Fitting an antibody to the loops and helices of YajD

Loops make an awkward surface for an antibody. Their exposed backbone and charged side chains are comfortable in water, so a binder must replace the hydrogen bonds it displaces while covering the hydrophobic patches in between. That is the problem at this site on the putative HNH nuclease YajD, where loops run alongside helices. Every structure and binding effect here comes from computation, with nothing measured.

The target sequence: MNFYKSTKWIHKREKILRRDKYECQECKRYGKTIEAKTVHHIHPLEIRPEMGLINKNLISLCNKCHEGMHNRQTSGLSEDGLRLLERVAPPTPE

The starting antibody Fv: VH: EVQLVQSGAEVKKPGASVKVSCKASGYTFTDSYIHWVRQAPGQGLEWMGRIMPKNGNTNYAQKFQGRVTMTRDTSISTAYMELSRLRSDDTAVYYCARSFLSYWGQGTLVTVSS VL: QSVLTQPPSVSEAPRQRVTISCSGSSSNFRRYVIHWYQQLPGKAPKLLIYYNKFRHAGVSDRFSGSKSGTSASLAISGLQSEDEADYYCAAWDNSLNMWVFGGGTKLTVL

The two are predicted to dock like this:
């Protein structure tokens, strides 16, 4: 089954939207109230599947901000996606 | 589990063409670029180009422009790389990789010898 | 010449620490996001460190990455014989519209 069609994801997505008051968290940082349309994986699901349902790794975004988190040239994270990742994730322990 | 499974090794003569396949599984094939990277024996990695499976758009490294063609068949989640007018210095292992090169195929050895 | 420069080889004794550097022109390099790949003999490259410093799932915490505006480093502590491999840094260069790789660094554990 596709991860995004699983019952666990559907419930988690709704929980994160409620946590974020159905507002784009990036737009909120800049003083704008815009409806969230998706829940974004801060660390990519493809590389950190064990974090796919971790609340701290999930953030509600509008379509514009969500598109801006991805590098259209590689399909990975953009510079904005990396800044978000560094802002909300702890440094790697060493 | 994300997997990229490539076609088997090939031996070619100079002037021929080769077409390598890369079958993807474990993710939505149309959502991510497939990149092609080669490695000559004992050498480093060399990017050849990419394809976006959703629309078939490509971008090729200038070195390969005019000799390489990248295609895909979304019905079988498979990407293809064809290199024409082969010469001995095209002998290499050819890899497919997805997105920011997060997952790689096992590699396909192409040997070009007279 | 590679856009990204790595030493061709490094060596160190078992249980010690080694660093592998990756550098490029200051203007392009500052904008790069660096990933690190391990290539065991006869195998495909495998992602170790993504987005400058984050470990891929299943990668030992003996591996760490860092980046400044002029260079990036892969550090491997507690060296083991199975760490003998080639290591590559890579970045997507937006102005060249391509992946660029370091020349690779061969690690020997003596």
């Amino acid at each position: 089954m596709n991860f995004y069609k699983s019952t666990k994801w559907i419930h988690k997505r709704e929980k994160i939207l409620r946590r974020d008051k159905y507002e784009c968290q990036e737009c909120k940082r800049y003083g704008k109230t815009i409806e969230a349309k998706t829940v974004h994986h801060i660390h990519p699901l493809e590389i950190r599947p064990e974090m796919g349902l971790i609340n701290k790794n999930l953030i509600s975004l509008c379509n514009k901000c969500h598109e801006g988190m991805h590098n259209r040239q590689t399909s990975g994270l953009s510079e904005d996606g990396l800044r978000l990742l560094e802002r909300v994730a702890p440094p790697t322990p060493e | 589990e994300v997997q990229l499974v490539q076609s088997g090794a090939e031996v070619k003569k100079p002037g021929a063409s080769v077409k390598v396949s890369c079958k993807a599984s474990g993710y939505t094939f149309t959502d991510s670029y497939i990149h092609w990277v080669r490695q000559a024996p004992g050498q480093g990695l060399e990017w050849m180009g990419r394809i976006m499976p959703k629309n078939g758009n490509t971008n090729y490294a200038q070195k390969f422009q005019g000799r390489v063609t990248m295609t895909r068949d979304t019905s079988i989640s498979t990407a293809y790389m064809e290199l024409s007018r082969l010469r001995s210095d095209d002998t290499a292992v050819y890899y497919c990789a997805r997105s920011f090169l997060s997952y790689w195929g096992q590699g396909t050895l192409v040997t070009v010898s007279s | 010449q590679s856009v990204l420069t790595q030493p061709p080889s490094v060596s160190e004794a078992p249980r010690q620490r080694v660093t592998i550097s990756c550098s490029g022109s200051s203007s392009n390099f500052r904008r790069y996001v660096i990933h690190w790949y391990q290539q065991l003999p006869g195998k495909a490259p495998k992602l170790l460190i993504y987005y400058n410093k984050f470990r891929h799932a299943g990668v030992s915490d003996r591996f760490s990455g860092s980046k400044s505006g002029t260079s990036a480093s892969l550090a491997i502590s507690g060296l083991q014989s199975e760490d003998e491999a080639d290591y590559y840094c890579a970045a997507w260069d937006n102005s060249l519209n391509m992946w660029v790789f370091g020349g690779g660094t061969k690690l020997t554990v003596l």

Numbering runs sequentially along each chain. Antibody residues are labelled heavy or light, and all others belong to the target. Each mutant is built from and compared with the working design, the best one so far.

What happens when heavy Tyr33 goes to Phe and heavy Arg50 to Asp? Prediction: binding is weaker. Tyr33 rests against target Gln73 and Thr74, while Arg50 hydrogen bonds to Gln73, including its backbone. The mutant cannot be placed reliably. A short acid probably cannot replace arginine's long reach and hydrogen bond donors, though the missing tyrosine hydroxyl may also matter.

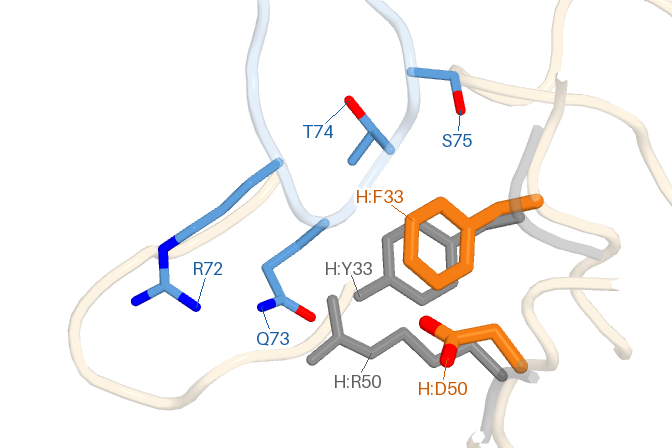
Heavy Tyr33 to Phe and Arg50 to Asp near target Gln73 and Thr74, with old side chains gray, new ones orange and target residues blue. Here and below, any dashes link polar atoms that lie close in one sampled model; the text counts only contacts that most of the models share.

How does light Asn52 to Glu fare? Prediction: the modelled interface deteriorates. This CDR-L2 asparagine only grazes target Leu82 and Glu86. The new pose is uncertain, but an acid beside Glu86 could be repelled.

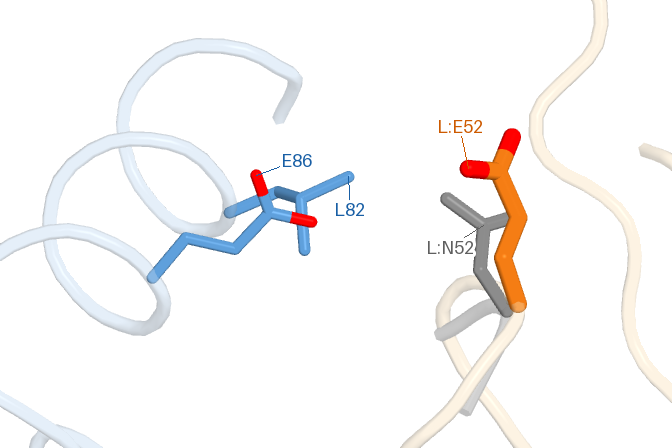
Light Asn52 to Glu, overlaid on the earlier pose beside target Leu82 and Glu86.

What about heavy Ser32 to Leu with light His56 to Leu? Prediction: the pair impairs binding. Ser32 brushes target Ser75, and His56 lies against Ile47. Both become purely hydrophobic, which may suit these partly polar loops poorly, but no dependable pose emerges to test that idea.

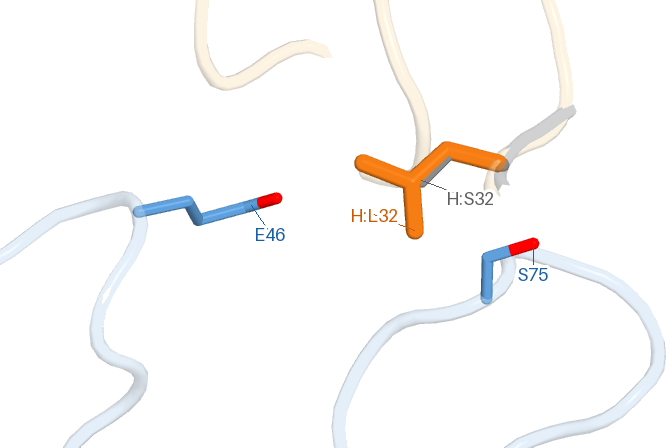
Heavy Ser32 to Leu, overlaid on the earlier pose near target Glu46 and Ser75.

What comes of light Tyr50 to Leu and light Phe54 to Tyr? Prediction: binding weakens. Tyr50, a framework residue, hydrogen bonds to target His43 and Arg48 and presses on Ile47 and Arg48. Phe54 covers His43 and Leu85. The mutant's placement is unclear, but leucine cannot make those hydrogen bonds, and the added hydroxyl at 54 may be unwelcome near Leu85.

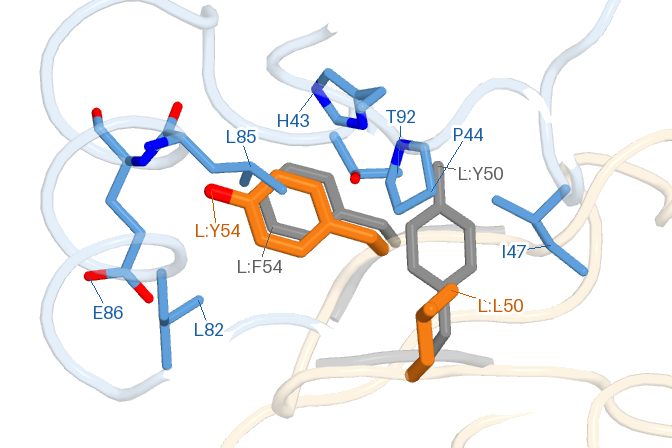
Light Tyr50 to Leu and Phe54 to Tyr, overlaid on the earlier pose near target His43, Ile47 and Leu85.

And light Lys53 to Tyr with light Arg55 to Gln? Prediction: binding is much weaker, with no trustworthy pose. The original residues only skim target Glu86 and Arg48, respectively, so their contacts do not explain so large a drop. Removing positive charge near an acidic helix is one possible cause.

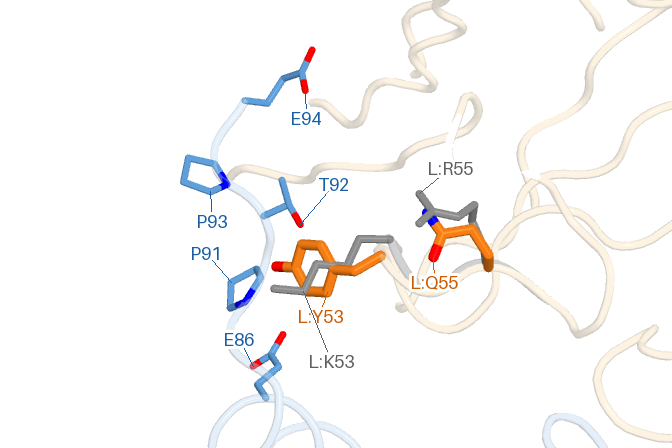
Light Lys53 to Tyr and Arg55 to Gln, with target Glu86, Pro91 and Thr92.

What follows from heavy Ser32 to Pro and light Tyr50 to Trp? Prediction: the modelled interface gets worse, and the pose is left in doubt. Tryptophan lacks the hydroxyl that tyrosine offers target His43 and Arg48, while proline constrains CDR-H1 near Ser75. Either could be responsible.

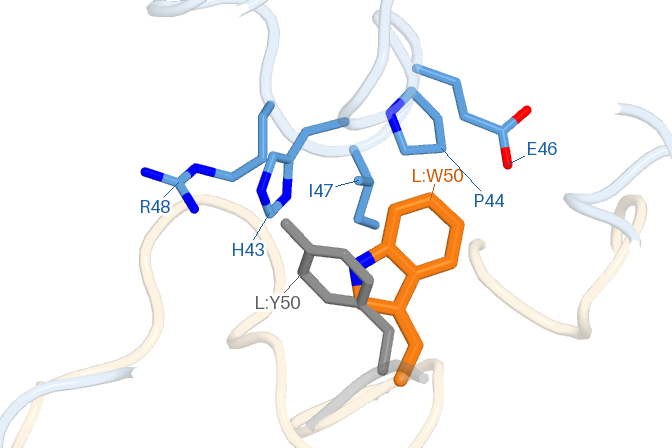
Light Tyr50 to Trp, overlaid on the earlier pose near target His43, Ile47 and Arg48.

What does heavy Arg50 to His do? Prediction: it impairs binding severely, leaving no reliable pose. This lone edit isolates the CDR-H2 arginine that holds target Gln73. Histidine, like aspartate earlier, is probably too short to reach the same backbone.

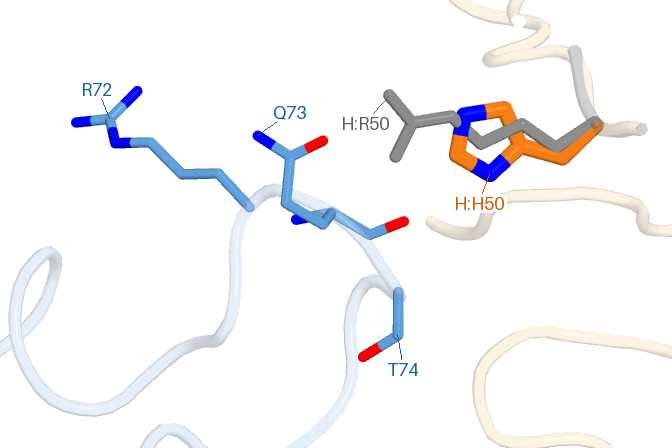
Heavy Arg50 to His, overlaid on the earlier pose near target Arg72, Gln73 and Thr74.

What happens with heavy Ser99 to Asn and light Val33 to Lys? Prediction: binding is much stronger. In CDR-H3, Asn99 keeps serine's hydrogen bond to the target Thr74 backbone and adds a hydrogen bond and packing with Glu46. In CDR-L1, valine hardly reaches Leu82, whereas lysine lies along it and forms a salt bridge with Glu79. Nearby, heavy Ser102 gains a bond to the Glu46 backbone and heavy Tyr103 meets Pro49. Both edits give a target acid a partner, which plausibly explains the gain, though their shares cannot be separated. This becomes the working design.

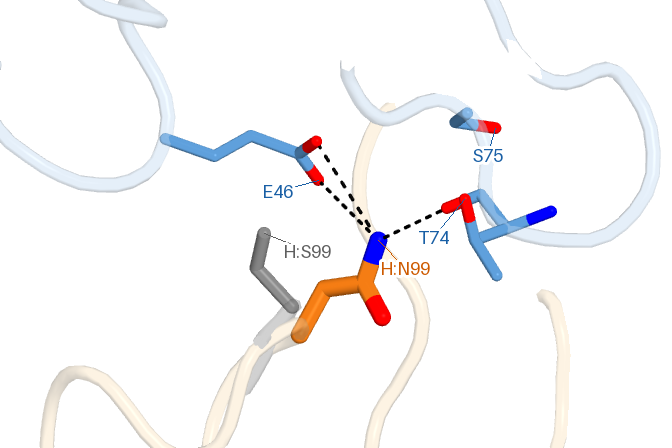
Heavy Ser99 to Asn near target Glu46 and Thr74, with the old binder overlaid on the new pose.

How do light Tyr51 to Gln and light Lys53 to Arg fare? Prediction: the modelled interface deteriorates sharply, and the pose becomes uncertain. Tyr51 sits among target Pro44, Ile47, Leu77 and Leu82 and hydrogen bonds to the Leu77 backbone, while Lys53 leans on Glu86. Arginine preserves the charge, so losing the ring from that hydrophobic patch seems the likelier cause.

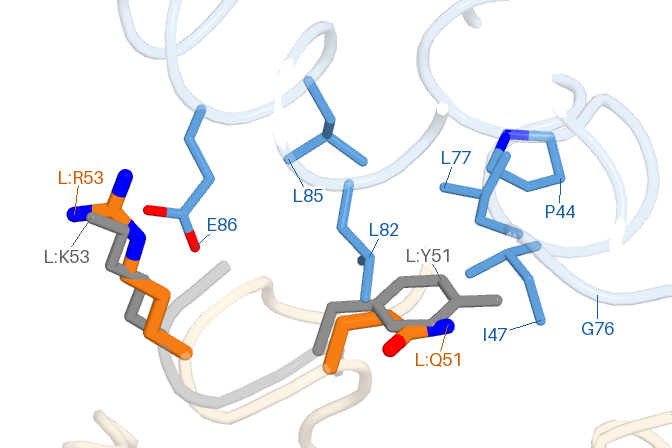
Light Tyr51 to Gln and Lys53 to Arg, with target Pro44, Ile47, Leu77, Leu82 and Glu86.

What about light Tyr51 to Ile with light Phe54 to Leu? Prediction: binding is far weaker, again without a dependable pose. Tyr51 gives up its ring and its means of bonding to target Leu77, and Phe54 gives up the ring covering His43, Leu85 and Glu86. Both replacements are hydrophobic, suggesting that this surface also needs shape or hydrogen bonding.

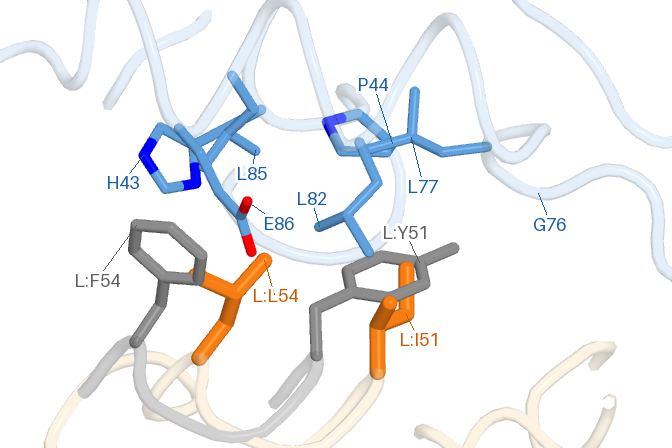
Light Tyr51 to Ile and Phe54 to Leu, with target His43, Pro44, Leu77 and Leu85.

What comes of heavy Ser32 to Gly? Prediction: it greatly weakens binding. In the working design, Ser32 now touches and hydrogen bonds to target Glu46, whereas glycine makes no lasting contact. Backbone bonds are also lost from heavy Thr28 to Met1, heavy Arg98 to Glu46 and heavy Asn99 to Thr74. New contacts, including heavy Ser102 with the Glu46 side chain, do not compensate. The serine may therefore steady a wider network.

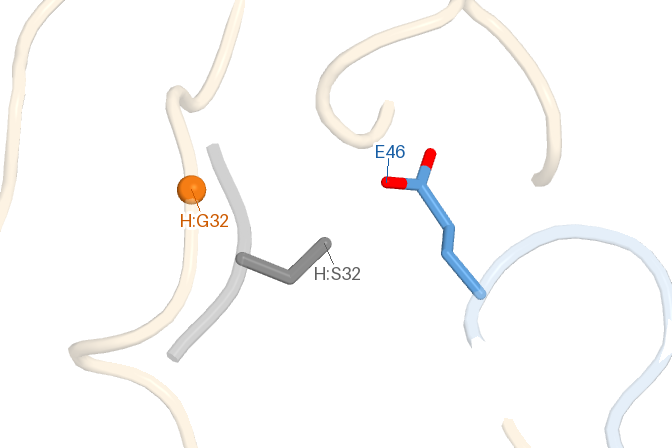
Heavy Ser32 to Gly beside target Glu46.

What follows from heavy Ile34 to Met and light Lys53 to Arg? Prediction: binding improves. Position 34 has no persistent target contact before or after, and Arg53 touches target Glu86 less than lysine does. These contacts do not explain the gain, although methionine might adjust the support beneath CDR-H1. Both edits enter the working design.

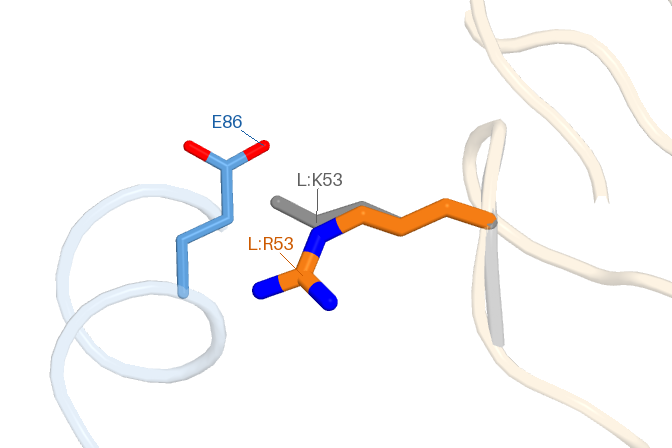
Light Lys53 to Arg beside target Glu86.

What does heavy Phe100 to Glu do? Prediction: it strengthens binding. Phenylalanine touches target Glu46, Ile47, Thr74 and Gly76, and glutamate keeps only Ile47. Heavy Arg98 loses its bond to the Glu46 backbone and light Asn97 lets go of Gln73, but light Lys33 now settles against Ser78 and Glu79. An acid so near Glu46 is a surprise, and the local contacts do not account for it. A subtly different seating of the light chain might. Glu100 is carried forward.

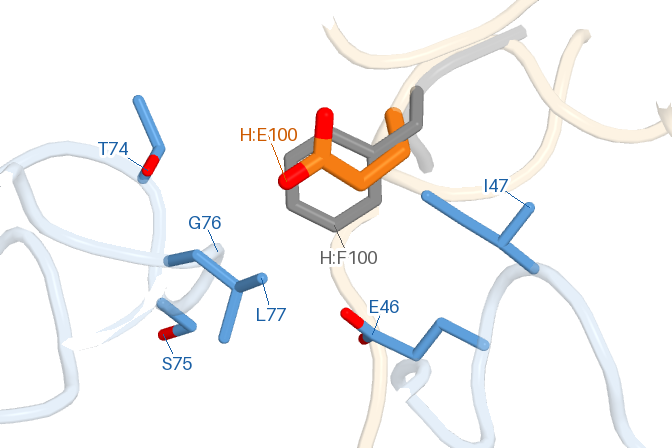
Heavy Phe100 to Glu, with target Glu46, Ile47, Thr74 and Gly76.

And heavy Glu100 to Arg with light Phe54 to Met? Prediction: binding is much weaker. Arg100 looks attractive, adding a salt bridge to target Glu46, a bond to the Ser75 backbone and packing on Pro44 and Gly76. However, Met54 loses phenylalanine's contact with Ala89, light Tyr51 leaves Pro44, and light Lys33 stops packing on Ser78 and Glu79. The local gains may come at the expense of the light chain's fit, with either edit to blame.

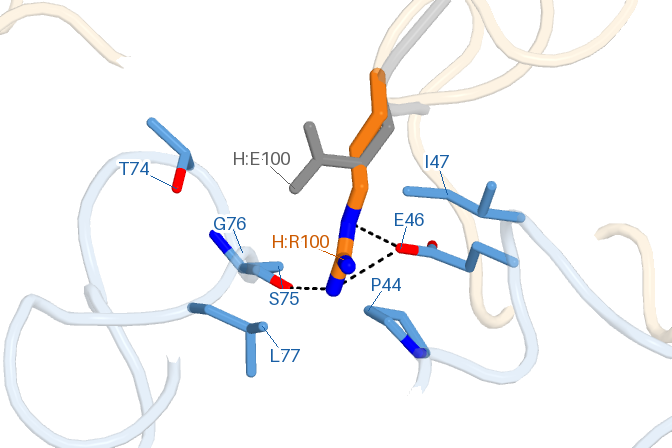
Heavy Glu100 to Arg, with target Pro44, Glu46, Ile47 and Ser75.

How do heavy Glu100 to Pro and light Asn97 to Asp fare? Prediction: the modelled interface deteriorates. Proline still touches target Ile47, and Asp97 turns a glancing contact with Gln73 into a hydrogen bond. Yet heavy Asn99 no longer packs on Glu46, and light Lys33 again loses its packing on Ser78 and Glu79, which may be the greater cost.

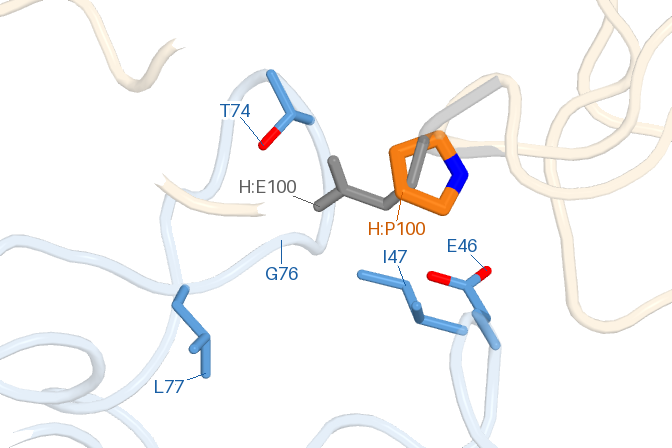
Heavy Glu100 to Pro, with target Glu46, Ile47 and Thr74.

What happens with light Arg53 to Lys and light Asn94 to Asp? Prediction: binding is essentially unchanged. Arg53, which by now hydrogen bonds to target Thr92 and the Pro90 backbone, gives way to a lysine resting on Glu86 and Pro91. Asp94 keeps asparagine's bonds to Asn71 and Gln73, while heavy Glu100 sits close to the like charge of Glu46. The exchanges appear tolerated, and the working design stays as it is.

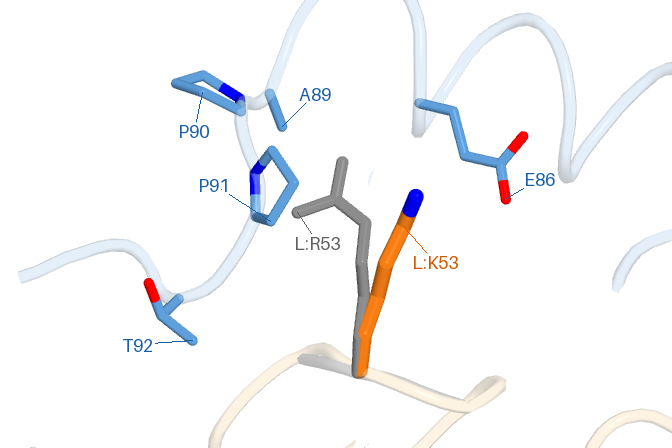
Light Arg53 to Lys, with target Glu86, Pro90, Pro91 and Thr92.

The best design overall carries heavy Ile34 to Met, Ser99 to Asn and Phe100 to Glu, plus light Val33 to Lys and Lys53 to Arg. Its interface is modelled with confidence, and its predicted binding is much stronger than at the start.

Its sequence: VH: EVQLVQSGAEVKKPGASVKVSCKASGYTFTDSYMHWVRQAPGQGLEWMGRIMPKNGNTNYAQKFQGRVTMTRDTSISTAYMELSRLRSDDTAVYYCARNELSYWGQGTLVTVSS VL: QSVLTQPPSVSEAPRQRVTISCSGSSSNFRRYKIHWYQQLPGKAPKLLIYYNRFRHAGVSDRFSGSKSGTSASLAISGLQSEDEADYYCAAWDNSLNMWVFGGGTKLTVL

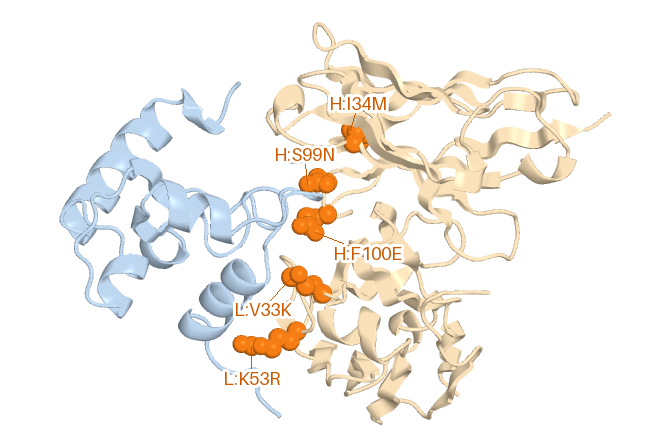
The final complex, with the target pale blue, the binder pale orange and side chains that differ from the start as orange spheres.

The predictions favor a binder that gives this target's acids partners: small polar side chains at heavy Ser32 and Asn99 for Glu46, and a long positive one at light Lys33 for Glu79. They favor arginine at heavy 50 to reach the Gln73 backbone. Over the patch running from target His43 and Ile47 to Leu77 and Leu85, they favor keeping light Tyr50, Tyr51 and Phe54, although those rings were only changed in paired edits. Either lysine or arginine appears acceptable at light 53, and glutamate is preferred to phenylalanine at heavy 100.

They argue against shortening heavy Arg50, stripping the side chain from heavy Ser32, placing an acid at light 52 beside target Glu86, or trading away the light chain's rings. Even a new salt bridge deserves caution if the modelled fit loosens elsewhere.